Scientist: The target is 2'-deoxynucleoside 5'-phosphate N-hydrolase 1: MKMIYMNIYIAHSTEFDYKKELYDLIRQSGFNLEHKFILPHENSDEKFSSKEFFKNGCDLVIAEISYASTGMGIELGWANMFDIPIVCIYKKGSVLSRSLEEVCGEMIEYDNDIENVINKLLVNF
The starting nanobody, numbered sequentially along its chain, is: QVQLVESGGGLVQVGGSLRLSCVVSGSISDKDNIGWYRQAPGKRREMVADIIAGIFILYAGSVKGRFTISRDNAKKTSYLQMNNVKPEDTGVYYCRLFPRDGYWGQGTQVTVSS

This is the structural model for those sequences.
Amino acid sequence: MKMIYMNIYIAHSTEFDYKKELYDLIRQSGFNLEHKFILPHENSDEKFSSKEFFKNGCDLVIAEISYASTGMGIELGWANMFDIPIVCIYKKGSVLSRSLEEVCGEMIEYDNDIENVINKLLVNF
Amino acid sequence: QVQLVESGGGLVQVGGSLRLSCVVSGSISDKDNIGWYRQAPGKRREMVADIIAGIFILYAGSVKGRFTISRDNAKKTSYLQMNNVKPEDTGVYYCRLFPRDGYWGQGTQVTVSS
């Protein structure tokens, strides 16, 4: 089955080793080139202009919500107001804010299998 | 049917400049993503610069401030202006068009000599 190509924004807290635990995983995955993954802190110290991207270029937000983040919360609010689909993923055992239910169209728990979870959500989307 | 043809590669001295072109044949949208990737021997193909949804420009950190991506929609052509090149810029440069299943050109070799 052929997946529809998407521009996908990866929203996340900066309070964990996201380059190792999230970015490297995506870049080494089999699905890395089947979609355009926007990794906002990958290539620059400059903040990516996510609000403008959500307004006119983003097809999907995947949010790693295991760690609280004011910046991520603002971004998810923007994406929600622009009607961008949001799929939230979180580590097993995380304590999550109830306000996230208002913006996450789907919430998916992962353990040590985040690559498999991301692949499955992309196939089903 | 879409085809991508890269050109403009060659030998360039450290600190020099080179301009790559990618001509797209076939039907494309102004909203299609078009970008440049490169591959050095023994390394994975990496993003160099992208134009996303026709308006958002991304650069790899290693080239920001030195390279400029642009497009001419009337000519169906993307350009990569490479300035102040470094030895680590050596590799095969590929143009890629999304969403057409990640269509790639055949690549153009850039070799930076000291």

Colleague: Every structure and outcome here is a computed prediction, with no affinity measured.

Scientist: The first step is I52→F + F56→S, both in the binder's CDR2. What happens?

Colleague: The pair is predicted to impair binding. I52 packs against target K36, and F56 against target E52 and F53, but the variant has no reliable pose. Added bulk at 52 or the lost ring at 56 could be responsible. We keep the starting sequence as the working design.

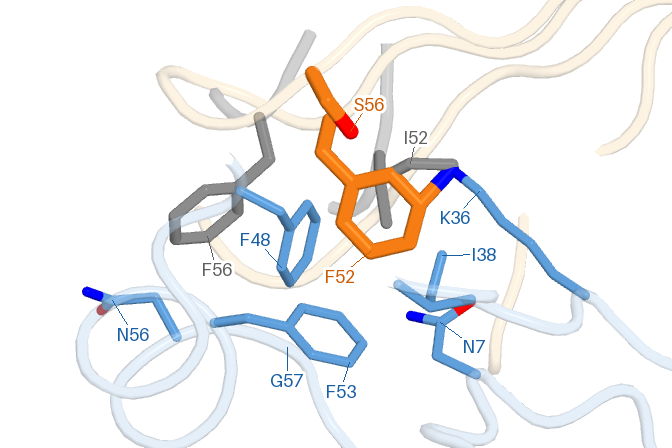
I52→F + F56→S near target K36, I38, F48 and F53, with old side chains gray, new ones orange and target residues blue. Here and below, any dashes link polar atoms that lie close in one sampled model; only those that persist from model to model count as bonds in the text.

Scientist: What about D50→L, also in CDR2?

Colleague: That is predicted to diminish binding, so D50 stays. The aspartate lies against target K36 and forms a salt bridge with it. Leucine is similar in size but uncharged, which may explain why the variant finds no convincing placement.

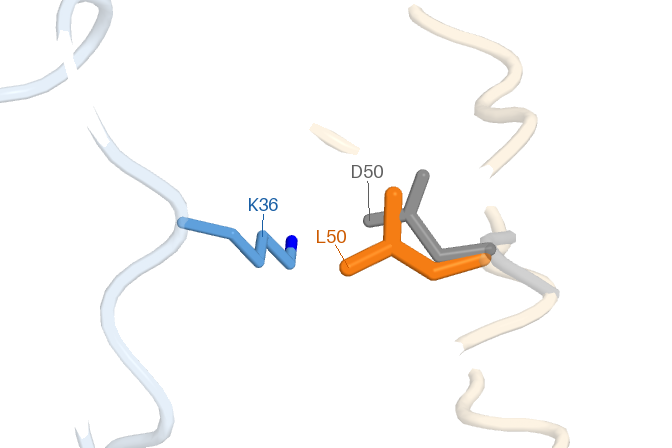
D50→L beside target K36, with the variant overlaid on the earlier pose.

Scientist: And R100→G, in CDR3?

Colleague: This mutation is predicted to improve binding and enters the working design. The arginine has no consistent contact. Glycine only grazes target M3 and Y5, but the binder's D101 gains a backbone hydrogen bond to Y5. Removing the side chain may let the loop settle closer to the target.

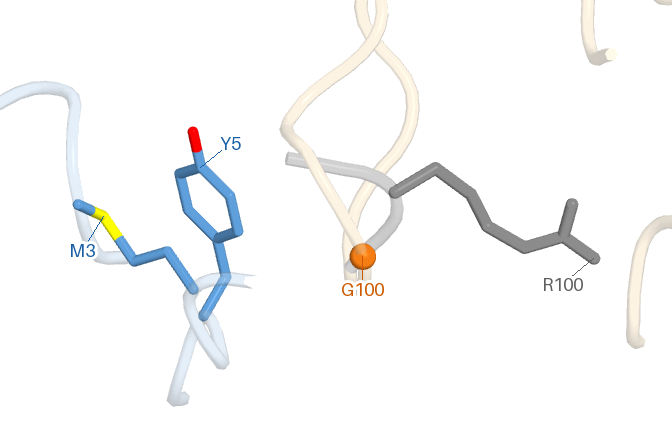
R100→G near target M3 and Y5, with the old binder overlaid on the new pose.

Scientist: How does N33→Y fare in CDR1?

Colleague: It is predicted to impair binding sharply, and we keep asparagine. N33 hydrogen-bonds to target N7, whereas the tyrosine variant cannot be placed with confidence. A long aromatic side chain probably cannot reproduce the geometry of that short amide.

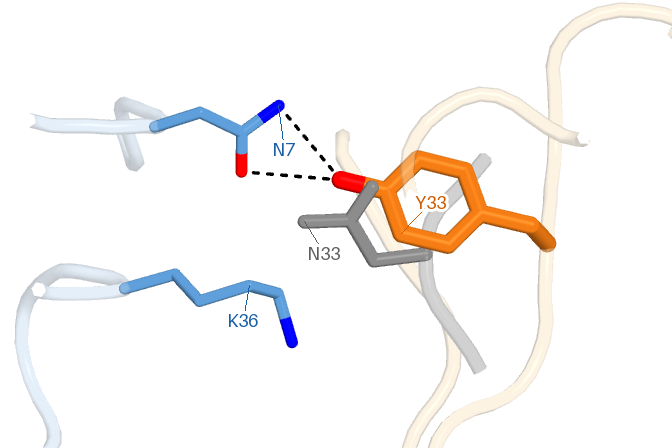
N33→Y near target N7 and K36.

Scientist: What does I52→L do on its own?

Colleague: Binding is predicted to diminish, so I52 remains. Isoleucine rests on target K36, and leucine yields no dependable pose. The two are equally large and similarly hydrophobic, so shape may matter: isoleucine branches right next to the backbone, leucine one carbon farther out.

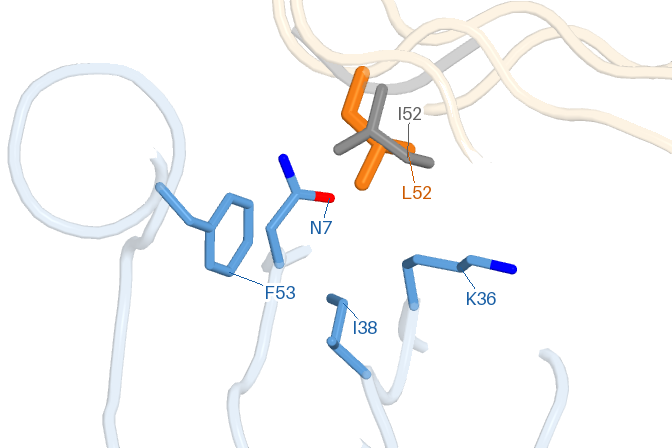
I52→L among target N7, K36, I38 and F53.

Scientist: Suppose we combine A53→G in CDR2 with G100→R.

Colleague: Together they are predicted to impair binding, and neither is kept. A53 lightly touches target N7, N56 and G57, while G100 brushes target M3 and Y5; the variant's pose is uncertain. Arginine has already fared worse than glycine at 100, so this says little about A53→G itself.

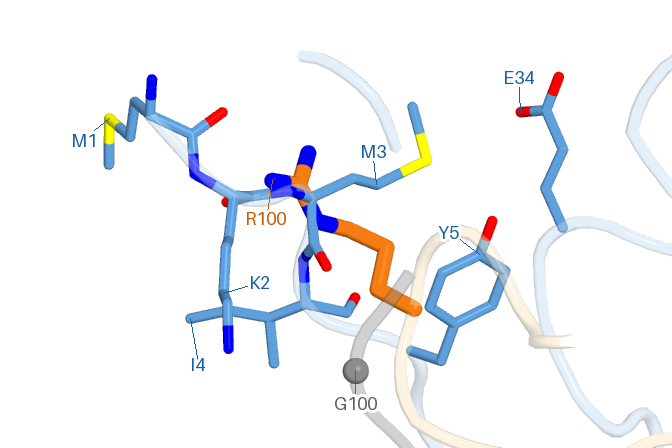
G100→R near target M3, Y5 and E34, with the variant overlaid on the earlier pose.

Scientist: And A53→Q alone?

Colleague: Glutamine is predicted to diminish binding, leaving alanine in place. Its amide could in principle hydrogen-bond to target N7 or N56, but no trustworthy pose emerges. There may be little room beyond a methyl group, though alanine's faint contacts don't establish that.

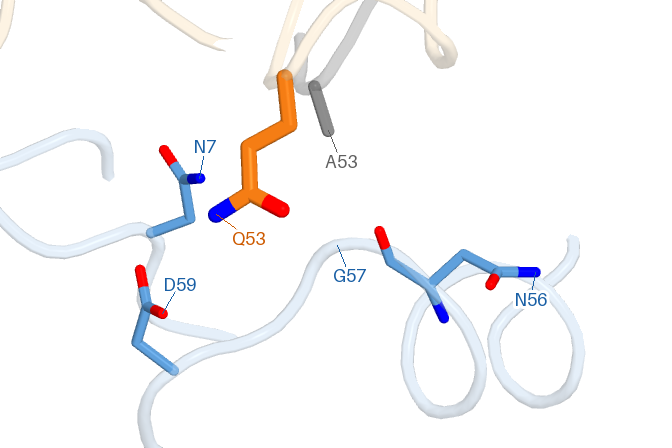
A53→Q near target N7, N56, G57 and D59.

Scientist: What comes of D50→K?

Colleague: It is predicted to diminish binding greatly, and is discarded. The salt bridge to target K36 is no longer possible, and the complex has no settled arrangement. With a neutral residue unfavorable and a positive one more so, the likely requirement is a negative charge facing that lysine.

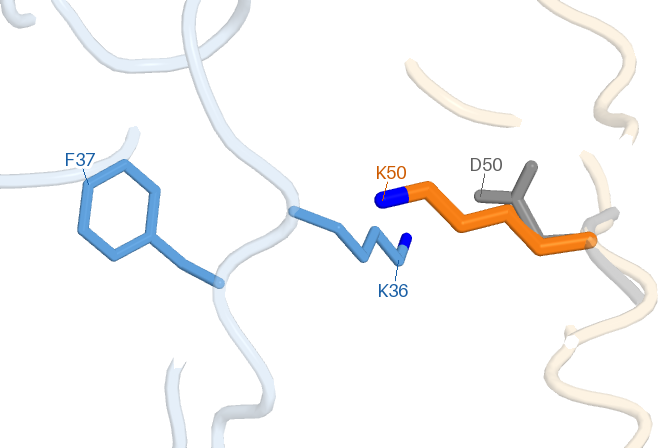
D50→K near target K36 and F37, with the variant overlaid on the earlier pose.

Scientist: How about F56→I?

Colleague: This step is predicted to impair binding, so F56 is retained. Its ring packs against target E52 and F53, and isoleucine gives no reliable pose. Hydrophobicity alone seems insufficient; the patch may need a broad aromatic face, which would also fit the earlier result with serine.

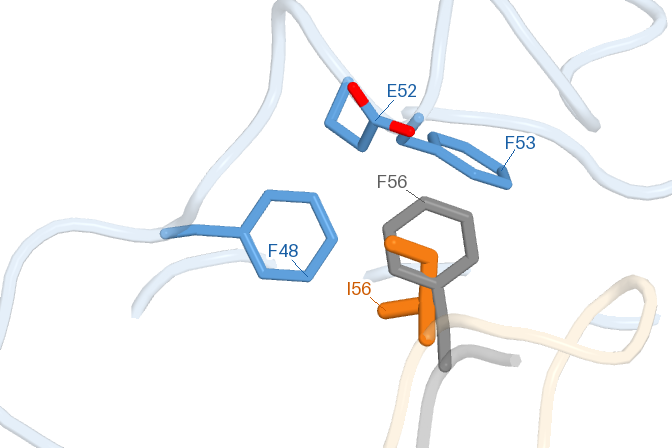
F56→I near target F48, E52 and F53.

Scientist: Over in CDR3, what does F98→M do?

Colleague: Methionine is predicted to boost binding and joins the working design. The contacts don't explain why. F98 packs against target Y5, M98 has no persistent partner at this stage, and the backbone hydrogen bond from the binder's D101 to Y5 disappears.

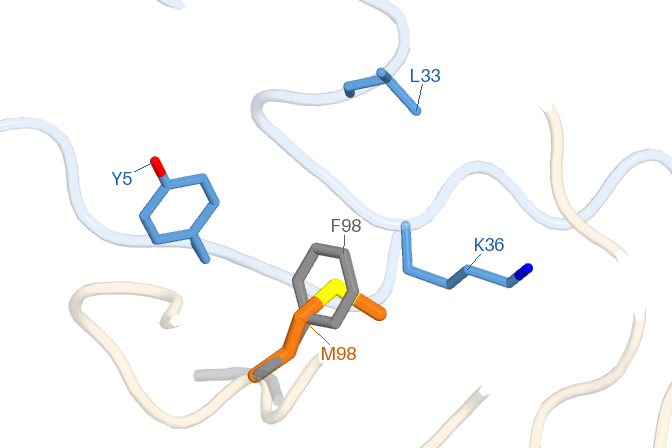
F98→M near target Y5, L33 and K36.

Scientist: What is the outcome of N33→H + G100→Y?

Colleague: The combination is predicted to impair binding severely, and both are dropped. In the working design, N33 hydrogen-bonds to target N7, and G100 now makes a backbone-to-backbone hydrogen bond with target Y5. The variant has no credible pose. Either ring could disrupt a close polar contact, and this step cannot separate them.

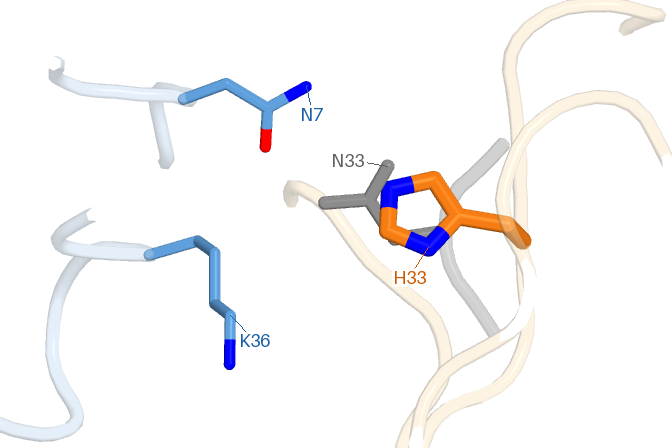
N33→H near target N7 and K36, with the variant overlaid on the earlier pose.

Scientist: And I52→V + L58→E, both in CDR2?

Colleague: These are predicted to improve binding, and both carry forward. Valine keeps isoleucine's branching and its packing on target K36. Position 58 trades packing against target F48 for a salt bridge to K36, although the glutamate also sits near the like charge of target E42. Neither mutation can take the credit alone.

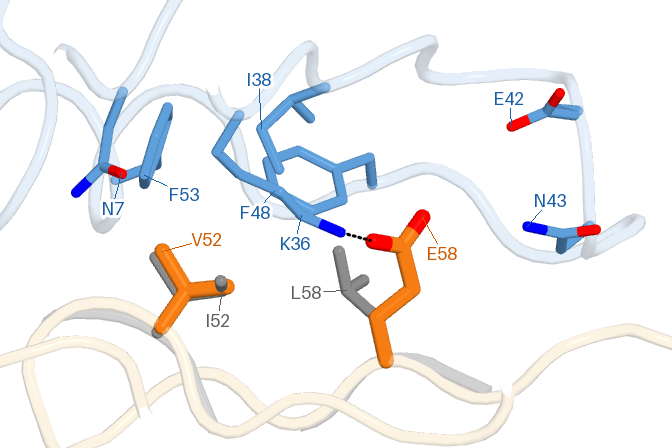
I52→V + L58→E near target K36, I38, E42 and F48.

Scientist: What happens with G102→N in CDR3?

Colleague: Binding is predicted to improve, so the working design takes N102. Glycine has no stable contact, while asparagine packs against target Y5 and hydrogen-bonds to the backbone of target L33. The binder's R96 gains a hydrogen bond to the target's H35 backbone, and M98 now packs against target H35 and K36, though V52 loses its K36 contact. The new amide may help seat the whole loop.

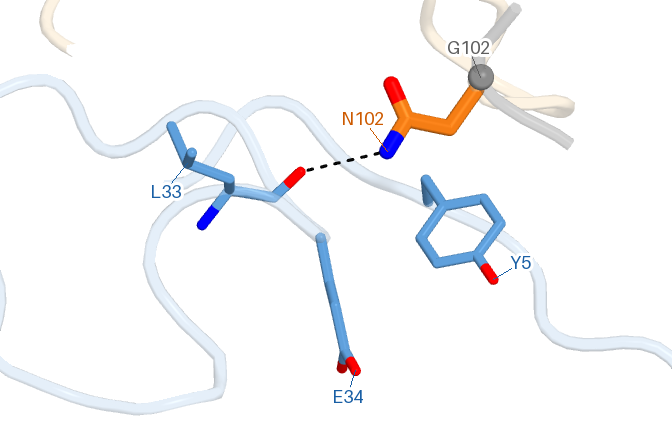
G102→N near target Y5, L33 and E34.

Scientist: What if we restore leucine with E58→L?

Colleague: That is predicted to leave binding essentially unchanged, and E58 stays. Leucine gives up the salt bridge to target K36, escapes the like charge of target E42 and packs against target F48 again. The binder's framework K64 also gains a salt bridge to target E46. These effects may cancel, so the glutamate appears optional here.

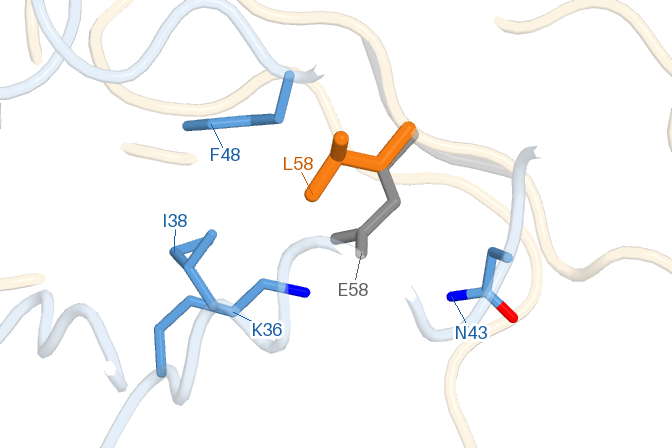
E58→L near target K36, I38, N43 and F48.

Scientist: How does N33→S compare?

Colleague: Serine is predicted to diminish binding drastically, so N33 remains. The hydrogen bond to target N7 gives way to a glancing contact. Binder V52 regains target K36, but binder R45 loses its packing on target L33, and R96 and M98 lose their contacts with target H35. Smaller and larger replacements both fare poorly, suggesting that asparagine's reach and hydrogen bonding position the wider interface.

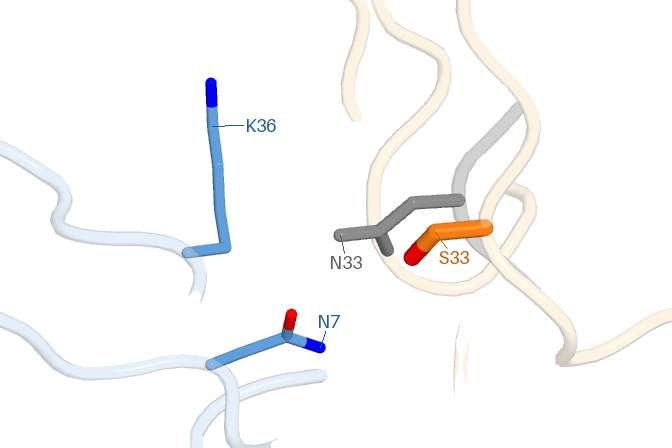
N33→S near target N7 and K36.

Scientist: And Y59→L in CDR2 + P99→N in CDR3?

Colleague: The pair is predicted to have little effect on binding and is not adopted. Either residue at 59 just skims target N43. P99 packs against target M6, whereas asparagine finds no regular partner. Meanwhile, binder V52 recovers its packing on target K36, and N102 gains a hydrogen bond to the target's E34 backbone, perhaps offsetting the loss.

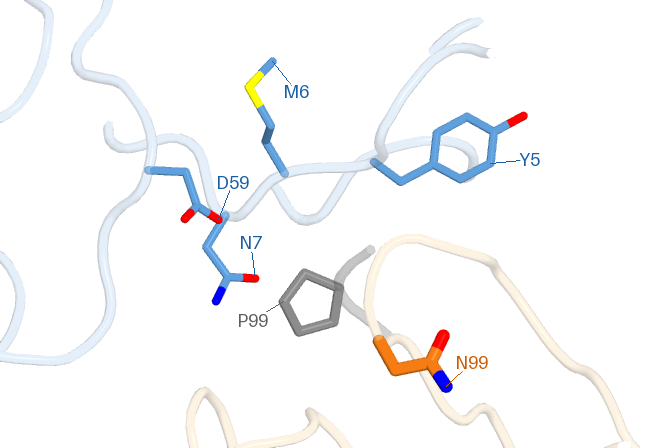
P99→N near target Y5, M6, N7 and D59.

Scientist: Which design comes out best overall?

Colleague: The one carrying I52→V + L58→E + F98→M + R100→G + G102→N. Together these are predicted to boost binding substantially over the start, with a confidently modelled interface. Its sequence is: QVQLVESGGGLVQVGGSLRLSCVVSGSISDKDNIGWYRQAPGKRREMVADIVAGIFIEYAGSVKGRFTISRDNAKKTSYLQMNNVKPEDTGVYYCRLMPGDNYWGQGTQVTVSS

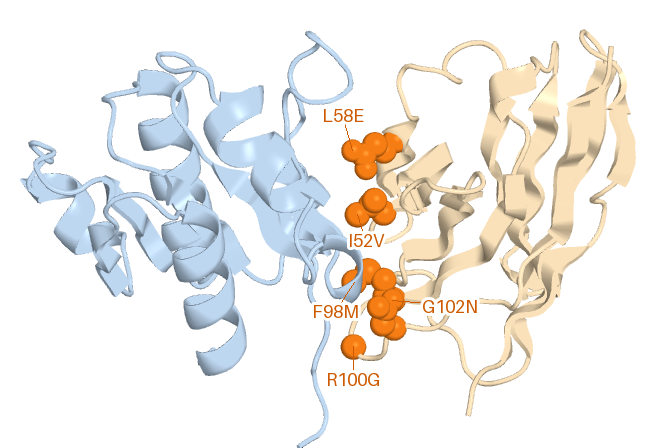
The final complex, with the target pale blue, the binder pale orange and side chains that differ from the start as orange spheres.

Scientist: So what does this target want from a binder?

Colleague: The predictions favor asparagine at binder position 33 to hydrogen-bond with target N7, aspartate at 50 to pair with target K36, and an aromatic ring at 56 against target F48, E52 and F53. Position 52 suits a hydrophobic residue branched next to the backbone, with valine resting on target I38 in the final model. Alanine is favored at 53, while 58 accepts glutamate or leucine.

In CDR3, they favor flexible methionine at 98, which ends up against target Y5, M6, H35 and K36. Glycine at 100 pairs its backbone with target Y5, and asparagine at 102 joins R96 in hydrogen-bonding to the target backbone around L33. The final model also has binder D101 forming a salt bridge with target K2, and framework Y37, R45 and W104 packing on target L33, though no step mutates these residues or R96.

The predictions argue against resizing the side chain at binder position 33, removing or especially reversing the charge at 50, and giving up the ring at 56. They also disfavor leucine at 52, glutamine at 53 and bulk at 100.